The target is a TfoX C-terminal domain-containing protein from Gimesia, possibly a single domain of it: MAADALQDSIPIEKLRNLGPKSAHWLQQVGIRTCGDLKQTGAVAAYLLVKQQQTRCSLNLLYALQGALTGVHWNQLTEKTRQQLRAEARSE

The starting binder is a nanobody, numbered sequentially along the chain: QVQLQESGGGLVQAGGSLRLSCAASGSSISTGVSTWYRQAPGKQREWVATMNINGHAAYASSVEGRFTLSRDNAKNTVYLQMNSLKPEDTAVYYCNLFSGYKSYWGQGTQVTVSS

Computed backbone of the complex, before any changes:
Amino acid sequence: MAADALQDSIPIEKLRNLGPKSAHWLQQVGIRTCGDLKQTGAVAAYLLVKQQQTRCSLNLLYALQGALTGVHWNQLTEKTRQQLRAEARSE
Amino acid sequence: QVQLQESGGGLVQAGGSLRLSCAASGSSISTGVSTWYRQAPGKQREWVATMNINGHAAYASSVEGRFTLSRDNAKNTVYLQMNSLKPEDTAVYYCNLFSGYKSYWGQGTQVTVSS
Repeated sequence: MAADALQDSIPIEKLRNLGPKSAHWLQQVGIRTCGDLKQTGAVAAYLLVKQQQTRCSLNLLYALQGALTGVHWNQLTEKTRQQLRAEARSE
Repeated sequence: QVQLQESGGGLVQAGGSLRLSCAASGSSISTGVSTWYRQAPGKQREWVATMNINGHAAYASSVEGRFTLSRDNAKNTVYLQMNSLKPEDTAVYYCNLFSGYKSYWGQGTQVTVSS
């Protein structure tokens, strides 16, 4: 309970994989903490940022998934990356 | 079918207040992300404010401290309270709901702030 509460309240700029630019973009879509990101999900968060930031790349999608699962973005498998890309296009 | 209906726009003097409403049907606002945008003639559409699923709001720097987002889940409606209005706030205001990885847009409501 205490560990989960601290993780959820951690500011988005403190999460691995996320730099100052991506943290700023997430904050502009109302994602300010790890808890906000958990509830939003990586794919939805990426799509929200992309609506406002046309220069946003798929690297943000991978960084968000890695941040949520506790891994560096470059360690996501290609299968996982394909699933994320497919979900981001499922309209 | 998801539909959004904006209302509450109008003509107001500088320093005045308006409250915009965005009523949704066909989808719940409580499971989506609601955003207000605005567009003045001849300009690109500008982000104004966003409310995430947790109810946390973020605002553009030009409106922070003057505009407040809220929602009423029972009425399935998002509100934008606009205080201390300035002529530069004059624009058509659009409500957006992002849900199920899709964006839905209303038709807009005109806000005109006279000096």

The site is largely helical. The nanobody's CDR2 meets a polar stretch around target Gly30, Asp36 and Gln39, while CDR3 covers the hydrophobic Val43, Ala44, Leu47 and Leu48 and reaches Gln51 and Glu91. All structures are computed, and every verdict on binding comes from a predicted score for the interface, not from measurement.

The first design is Ala58Asn + Phe98Leu. In CDR2, Ala58 rests against target Gln28, and in CDR3, Phe98 covers target Ala44, Leu47 and Leu48. The pair is predicted to boost binding greatly and becomes the current lead. The pose shifts: Asn58 hydrogen-bonds to target Asp36 and the Gly30 backbone and lies against Arg32, while Leu98 keeps the hydrophobic contacts. An amide plausibly suits this polar stretch better than a methyl group, though the two mutations are not separated.

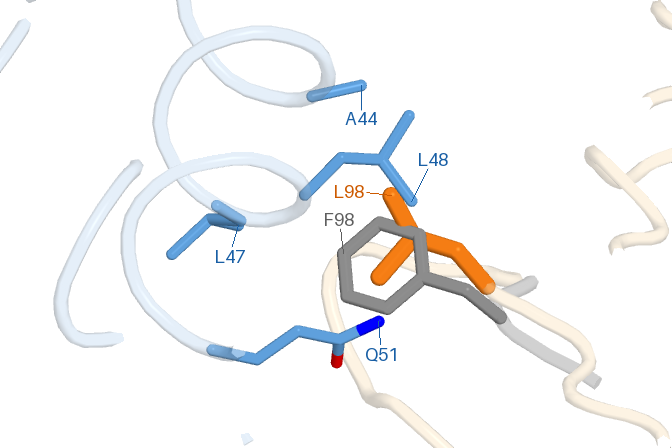
Phe98Leu beside target Ala44, Leu47, Leu48 and Gln51, with the old side chain gray, the new one orange and the target's residues blue. Here and below, any dashes link polar atoms that lie close in one sampled model; a bond that most other predictions lack is treated as absent in the text.

Asn54Ser + Asn96Leu + Gly100Asp + Lys102Arg alters residues that meet target Gln39, Gln51, Ser90 (faintly) and Glu91, respectively. The design is inferior by the score. Arg102 gains a salt bridge to Glu91, but Ser54 only grazes Gln39, Asp100 finds no partner, and Leu96 cannot keep the hydrogen bond to Gln51. The losses may outweigh the new charge pair.

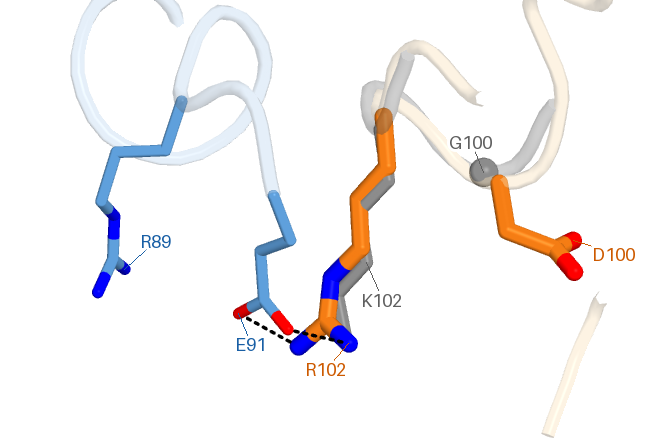
Lys102Arg and Gly100Asp near target Arg89 and Glu91, with the old binder laid onto the new pose.

Asn54Tyr changes only a CDR2 residue lying against target Gln39. It is predicted to diminish binding. The ring still touches Gln39, and nanobody Tyr37 gains a hydrogen bond to target Gln51, so the contacts do not explain the decline.

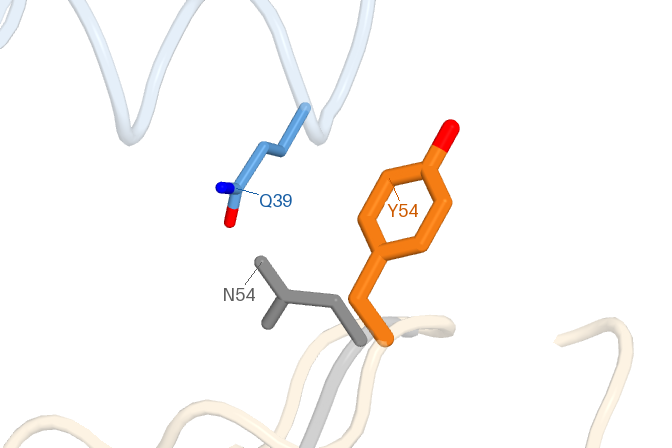
Asn54Tyr beside target Gln39.

In Ser28Thr + Ile53Leu + Asn58Gly + Leu98Phe, the old Ser28 has no stable contact, Ile53 brushes target Gln39, Asn58 bonds to Gly30 and Asp36, and Leu98 covers the hydrophobic patch. A much weaker binder is expected. Leu53 settles against Gln39 and Phe98 still covers the patch, but Gly58 holds nothing, and several hydrogen bonds elsewhere disappear. Losing the Asn58 amide is a likely contributor.

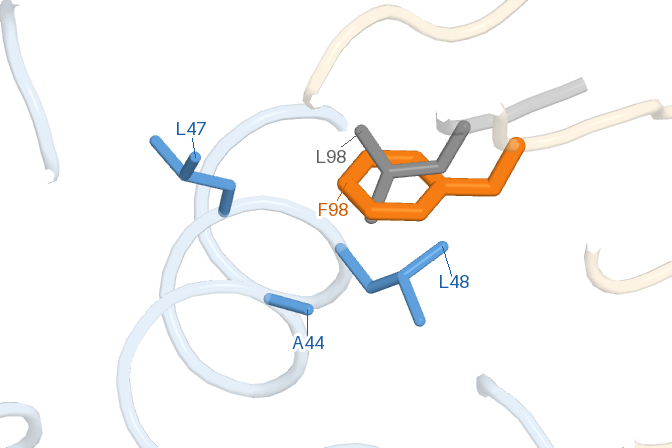
Leu98Phe against target Ala44, Leu47 and Leu48.

Tyr59Gln + Tyr101Arg replaces a CDR2 residue whose backbone bonds to target Arg32 and a CDR3 ring spanning target Val43, Ala44, Leu47 and Glu87. The change is predicted to be harmful. Gln59 preserves the backbone bond, whereas Arg101 retains only Glu87, suggesting that a charged side chain covers the hydrophobic surface poorly.

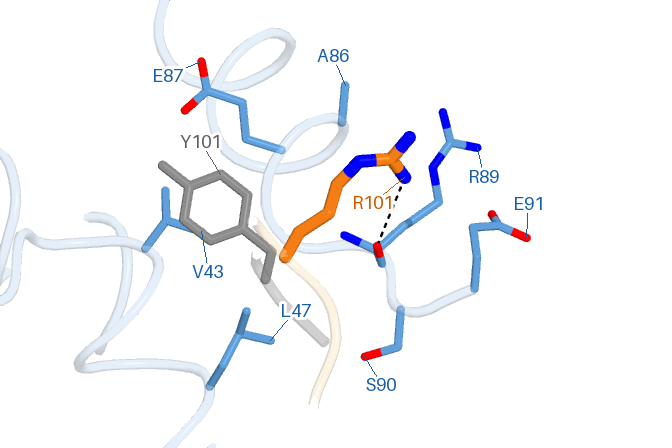
Tyr101Arg among target Val43, Leu47, Glu87 and neighboring residues.

His56Lys + Asn58His + Tyr101Lys + Lys102Tyr acts on both loops. His56 skims target Asp36, Asn58 bonds to it, Tyr101 lies on the hydrophobic patch, and Lys102 bonds to the target's Glu91 backbone. The design is far inferior by the score, and no reliable complex emerges. Disturbing Asn58 and Tyr101 together may loosen both sides of the interface.

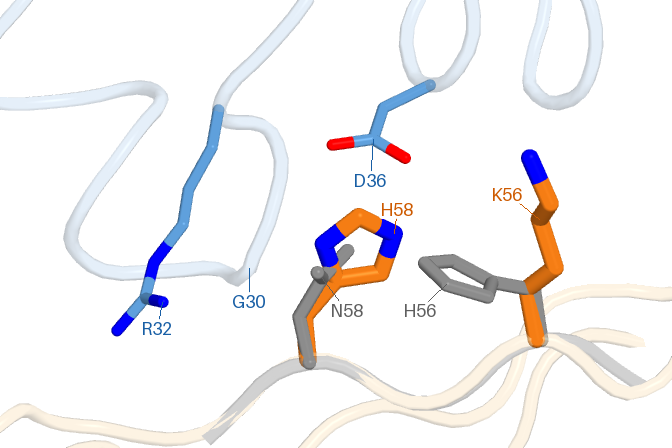
Asn58His and His56Lys near target Gly30, Arg32 and Asp36, with the variant laid onto the earlier pose.

Asn54Leu + Asn58Ala + Leu98Phe + Gly100Lys restores the starting residues at 58 and 98, which face target Asp36 and the hydrophobic patch, and alters contacts with Gln39 and, marginally, Ser90. It is predicted to diminish binding. Leu54 and Phe98 keep their partners and Lys100 finds none, while Ala58 only brushes target Gln27 and Gly30. The missing hydrogen bonds at 58 again offer an explanation.

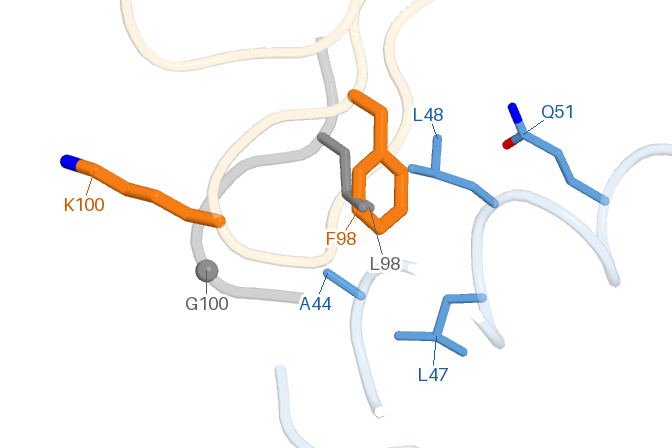
Leu98Phe and Gly100Lys, shown with target Ala44, Leu47, Leu48 and Gln51.

Ser103Leu replaces a small CDR3 residue that hydrogen-bonds to target Gln51. This single mutation is predicted to be very harmful. Leu103 touches Gln51 without bonding, and the nanobody also loses the bond from Asn96 to Gln51 and the contact from Leu98 to target Leu47. The larger side chain probably crowds its neighbors out of place.

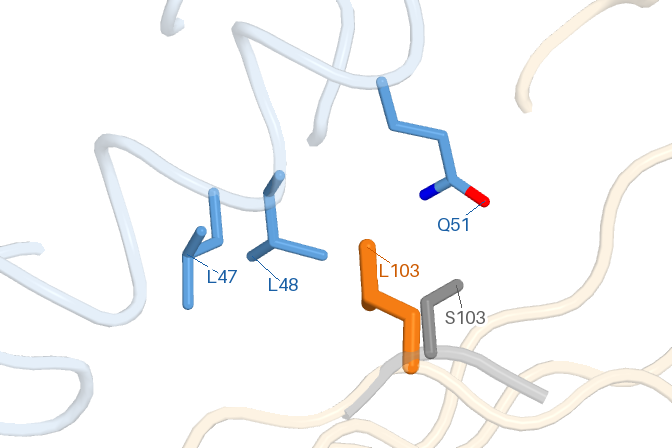
Ser103Leu near target Leu47, Leu48 and Gln51.

Thr50Glu + Tyr59Asn + Tyr101Asn + Ser103Ala changes the residues bonding to the target's Val29 backbone, Arg32 and Gln51, along with the ring over Val43 and Leu47. The result is expected to be a far weaker binder. Its placement is uncertain, so no mutation can be singled out, although a carboxylate at 50 would pair poorly with a backbone carbonyl.

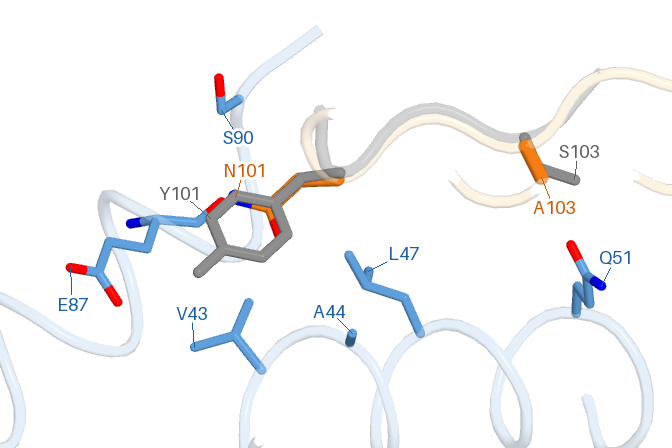
Tyr101Asn and Ser103Ala near target Val43, Leu47 and Gln51, with the variant laid onto the earlier pose.

Asn58His + Lys102Arg alters the hydrogen-bonding partners of target Gly30 and Asp36 and of Glu91. Predicted binding diminishes sharply, and the docking becomes unreliable. Because Arg102 allowed a defined complex earlier, His58 is the likelier cause, perhaps because its ring cannot reproduce the geometry of the amide.

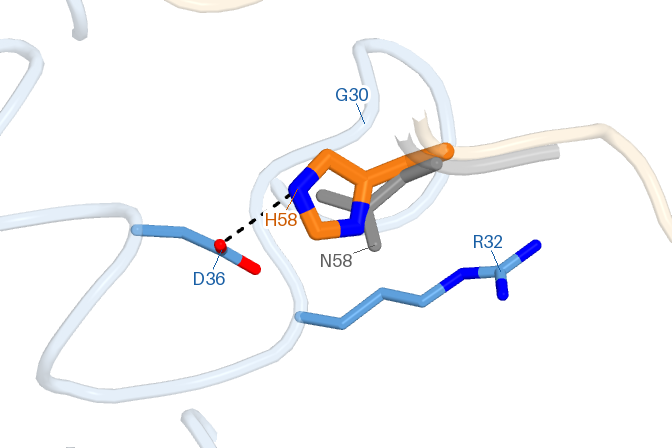
Asn58His beside target Gly30, Arg32 and Asp36.

With Asn58Tyr + Tyr101Pro, the mutations fall on the amide that binds target Asp36 and the ring that covers Val43 and Leu47. By the score this design is much inferior, and it has no dependable pose. Tyrosine may be too large at 58, and proline could distort CDR3.

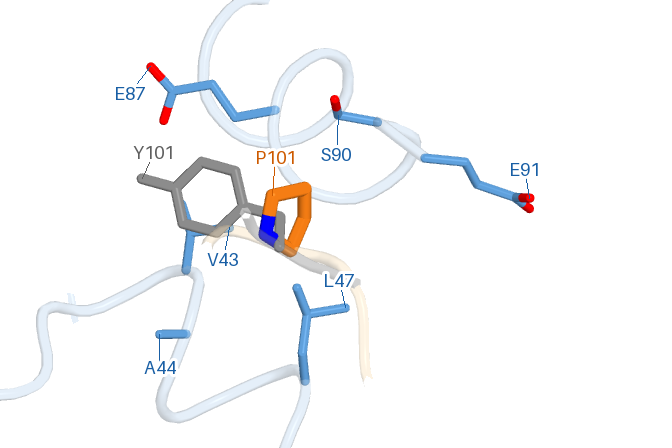
Tyr101Pro near target Val43, Ala44, Leu47 and Glu87, with the variant laid onto the earlier pose.

Asn54His + Tyr59Arg + Asn96Ser + Ser103Asn changes contacts with target Gln39 and Arg32, together with both CDR3 residues that bond to Gln51. The combination is predicted to be strongly harmful, leaving no trustworthy contacts to inspect. Exchanging the side chains at 96 and 103 keeps them polar but may misplace the groups that Gln51 needs.

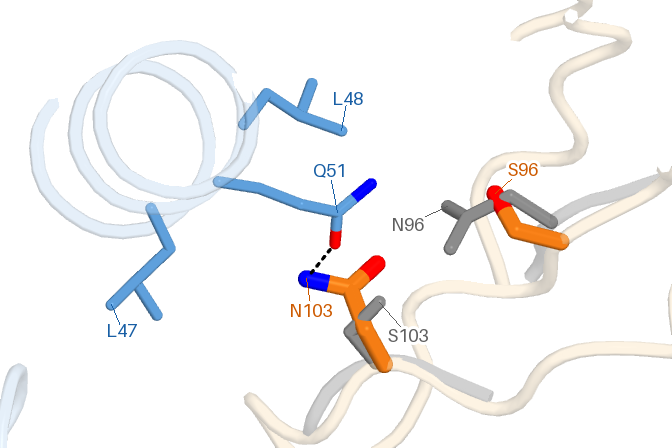
Ser103Asn and Asn96Ser near target Leu47, Leu48 and Gln51.

In Ile53Leu + Asn54Ser + Asn96Asp + Lys102Pro, the first two positions border target Gln39, while Asn96 bonds to Gln51 and Lys102 to Glu91. A much weaker binder is expected, and the complex is poorly defined. A charge near target Leu48 or a proline in CDR3 could be responsible.

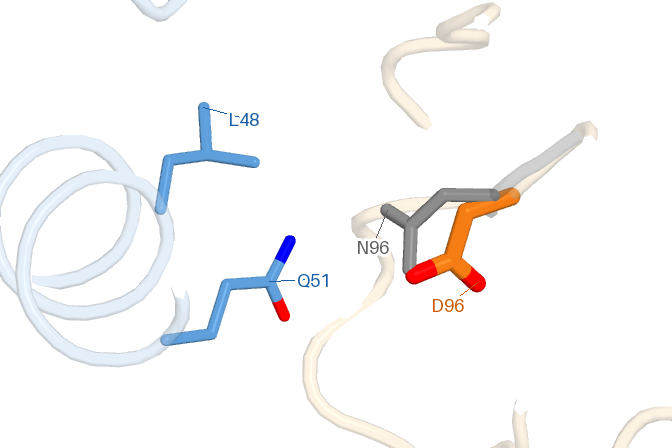
Asn96Asp near target Leu48 and Gln51, with the variant laid onto the earlier pose.

Asn58Asp + Tyr101Trp makes conservative substitutions opposite target Asp36 and the hydrophobic patch. It is predicted to diminish binding severely, with no settled pose. Aspartate lacks the amide's hydrogen-bond donor and would likely repel Asp36, though the bulk of tryptophan may also matter.

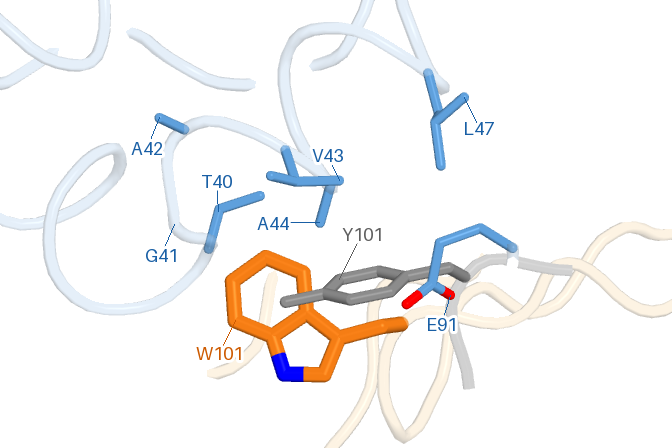
Tyr101Trp among target Val43, Ala44, Leu47 and neighboring residues.

Val33Ile lengthens a CDR1 side chain that only just reaches target Leu48. It is predicted to be helpful, and the design becomes the current lead. Ile33 sits against both Leu48 and Thr40 of the target, so the added carbon apparently fills space at the edge of the hydrophobic patch.

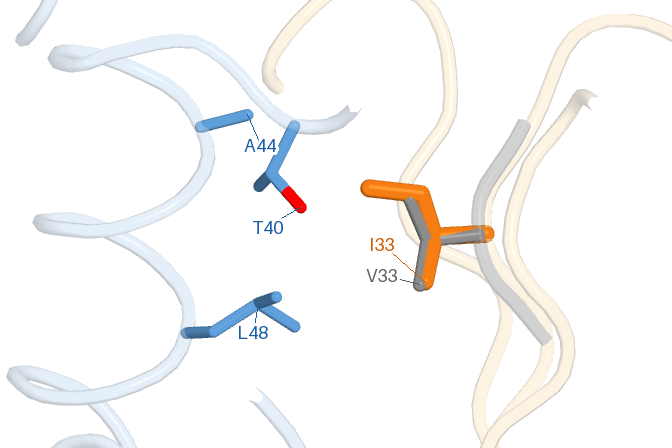
Val33Ile beside target Thr40, Ala44 and Leu48.

Thr50Val + Tyr101Asp removes the hydroxyl that bonds to the target's Val29 backbone and the ring spanning Val43 to Leu47. The design is far inferior by the score and cannot be placed with confidence. Valine cannot supply that bond, and aspartate would bring negative charge to a hydrophobic surface beside target Glu87; either could account for the result.

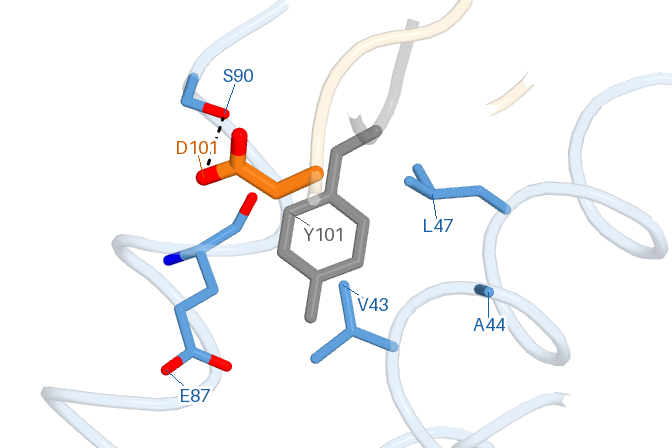
Tyr101Asp near target Val43, Ala44, Leu47, Glu87 and Ser90.

Thr31Lys + Asn52Leu + Asn54Tyr + Ser99Val combines two positions lacking stable contacts, 31 and 99, with two that touch target Gln39; Asn52 also bonds to Thr40. The set is predicted to boost binding and is carried forward as the current lead. Leu52 lies against target Asp36 and Gln39, Tyr54 adds a backbone hydrogen bond to Gln39, and Lys31 and Val99 stay out of contact. Since Asn54Tyr alone scored worse, its value may depend on Leu52 or the other changes.

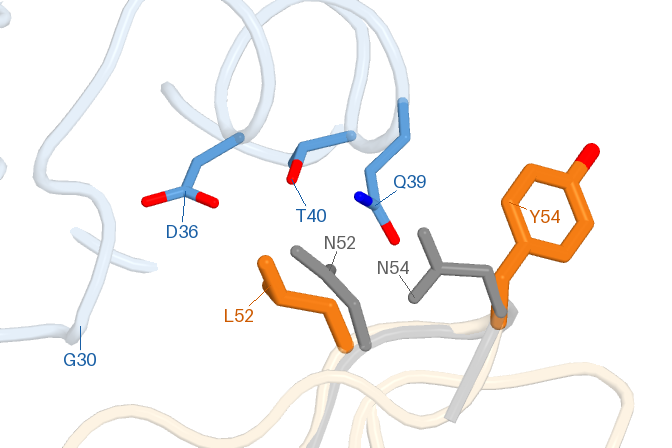
Asn52Leu and Asn54Tyr near target Gly30, Asp36, Gln39 and Thr40.

His56Lys + Ser103Gly changes a glancing contact with target Asp36 and a hydrogen bond to Gln51. The pair is predicted to be harmless but brings no gain, so it is not kept. Lys56 forms a salt bridge with Asp36, while Gly103 scarcely reaches Gln51. The effects may cancel, or both may be small.

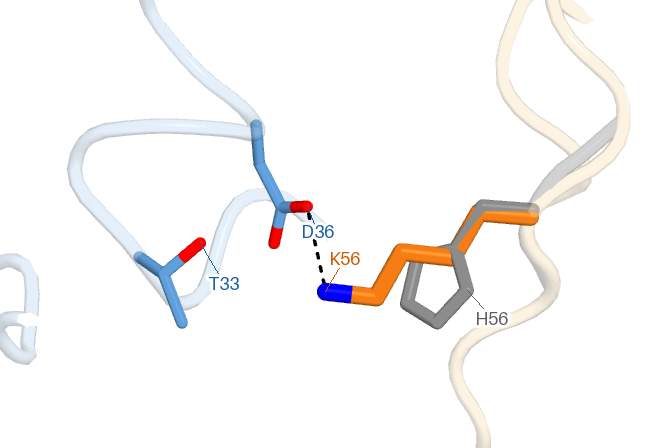
His56Lys beside target Thr33 and Asp36.

Thr35Met + Tyr101Ile replaces a CDR1 residue grazing target Leu48 and the ring over Val43, Ala44, Leu47 and Glu87. The score is essentially unchanged, and the current lead stands. Met35 rests on Leu48, while Ile101 touches only Leu47 and Ser90, and nanobody Leu98 loses its contact with Leu47. Added hydrophobic contact at 35 may offset the reduced coverage.

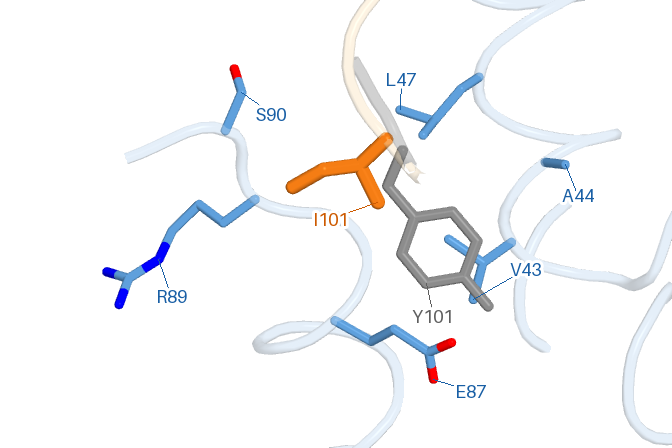
Tyr101Ile among target Val43, Leu47, Ser90 and neighboring residues.

The best design is therefore Thr31Lys + Val33Ile + Asn52Leu + Asn54Tyr + Ala58Asn + Phe98Leu + Ser99Val. It has a confidently modelled interface and is expected to be a far stronger binder than the start: QVQLQESGGGLVQAGGSLRLSCAASGSSISKGISTWYRQAPGKQREWVATMLIYGHANYASSVEGRFTLSRDNAKNTVYLQMNSLKPEDTAVYYCNLLVGYKSYWGQGTQVTVSS

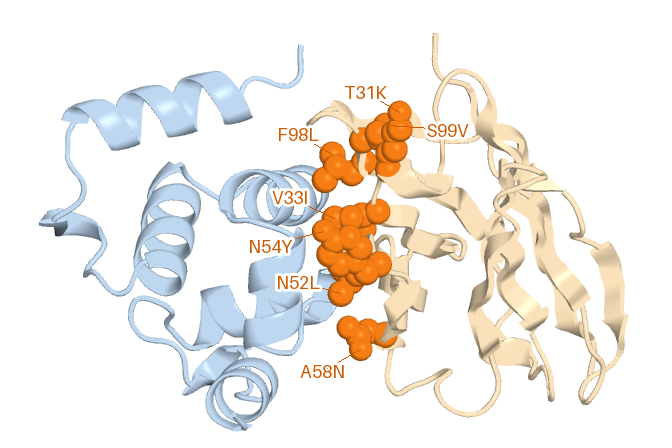
The final complex, with the target pale blue, the binder pale orange and side chains that differ from the start as orange spheres.

The predictions favor a binder that covers the target's hydrophobic patch and makes well-placed hydrogen bonds on either side. On one side, nanobody Asn58 engages target Gly30, Arg32 and Asp36, supported by a hydroxyl at 50 for the Val29 backbone. Every design replacing Asn58 scores worse, although each carries other mutations. Nearby, Leu52 and Tyr54 are favored against target Gln39, but only as part of a combination. The patch itself favors nonpolar surface from Ile33, Leu98 and Tyr101, with isoleucine tolerated at 101 alongside Met35. On the other side, target Gln51 is best served by Asn96 and a small residue at 103. The predictions argue against bulk at 103 and, less directly, against charge at 101, a ring or acid at 58, and proline in CDR3. New salt bridges to target Asp36 or Glu91 bring no net predicted gain in the combinations tried.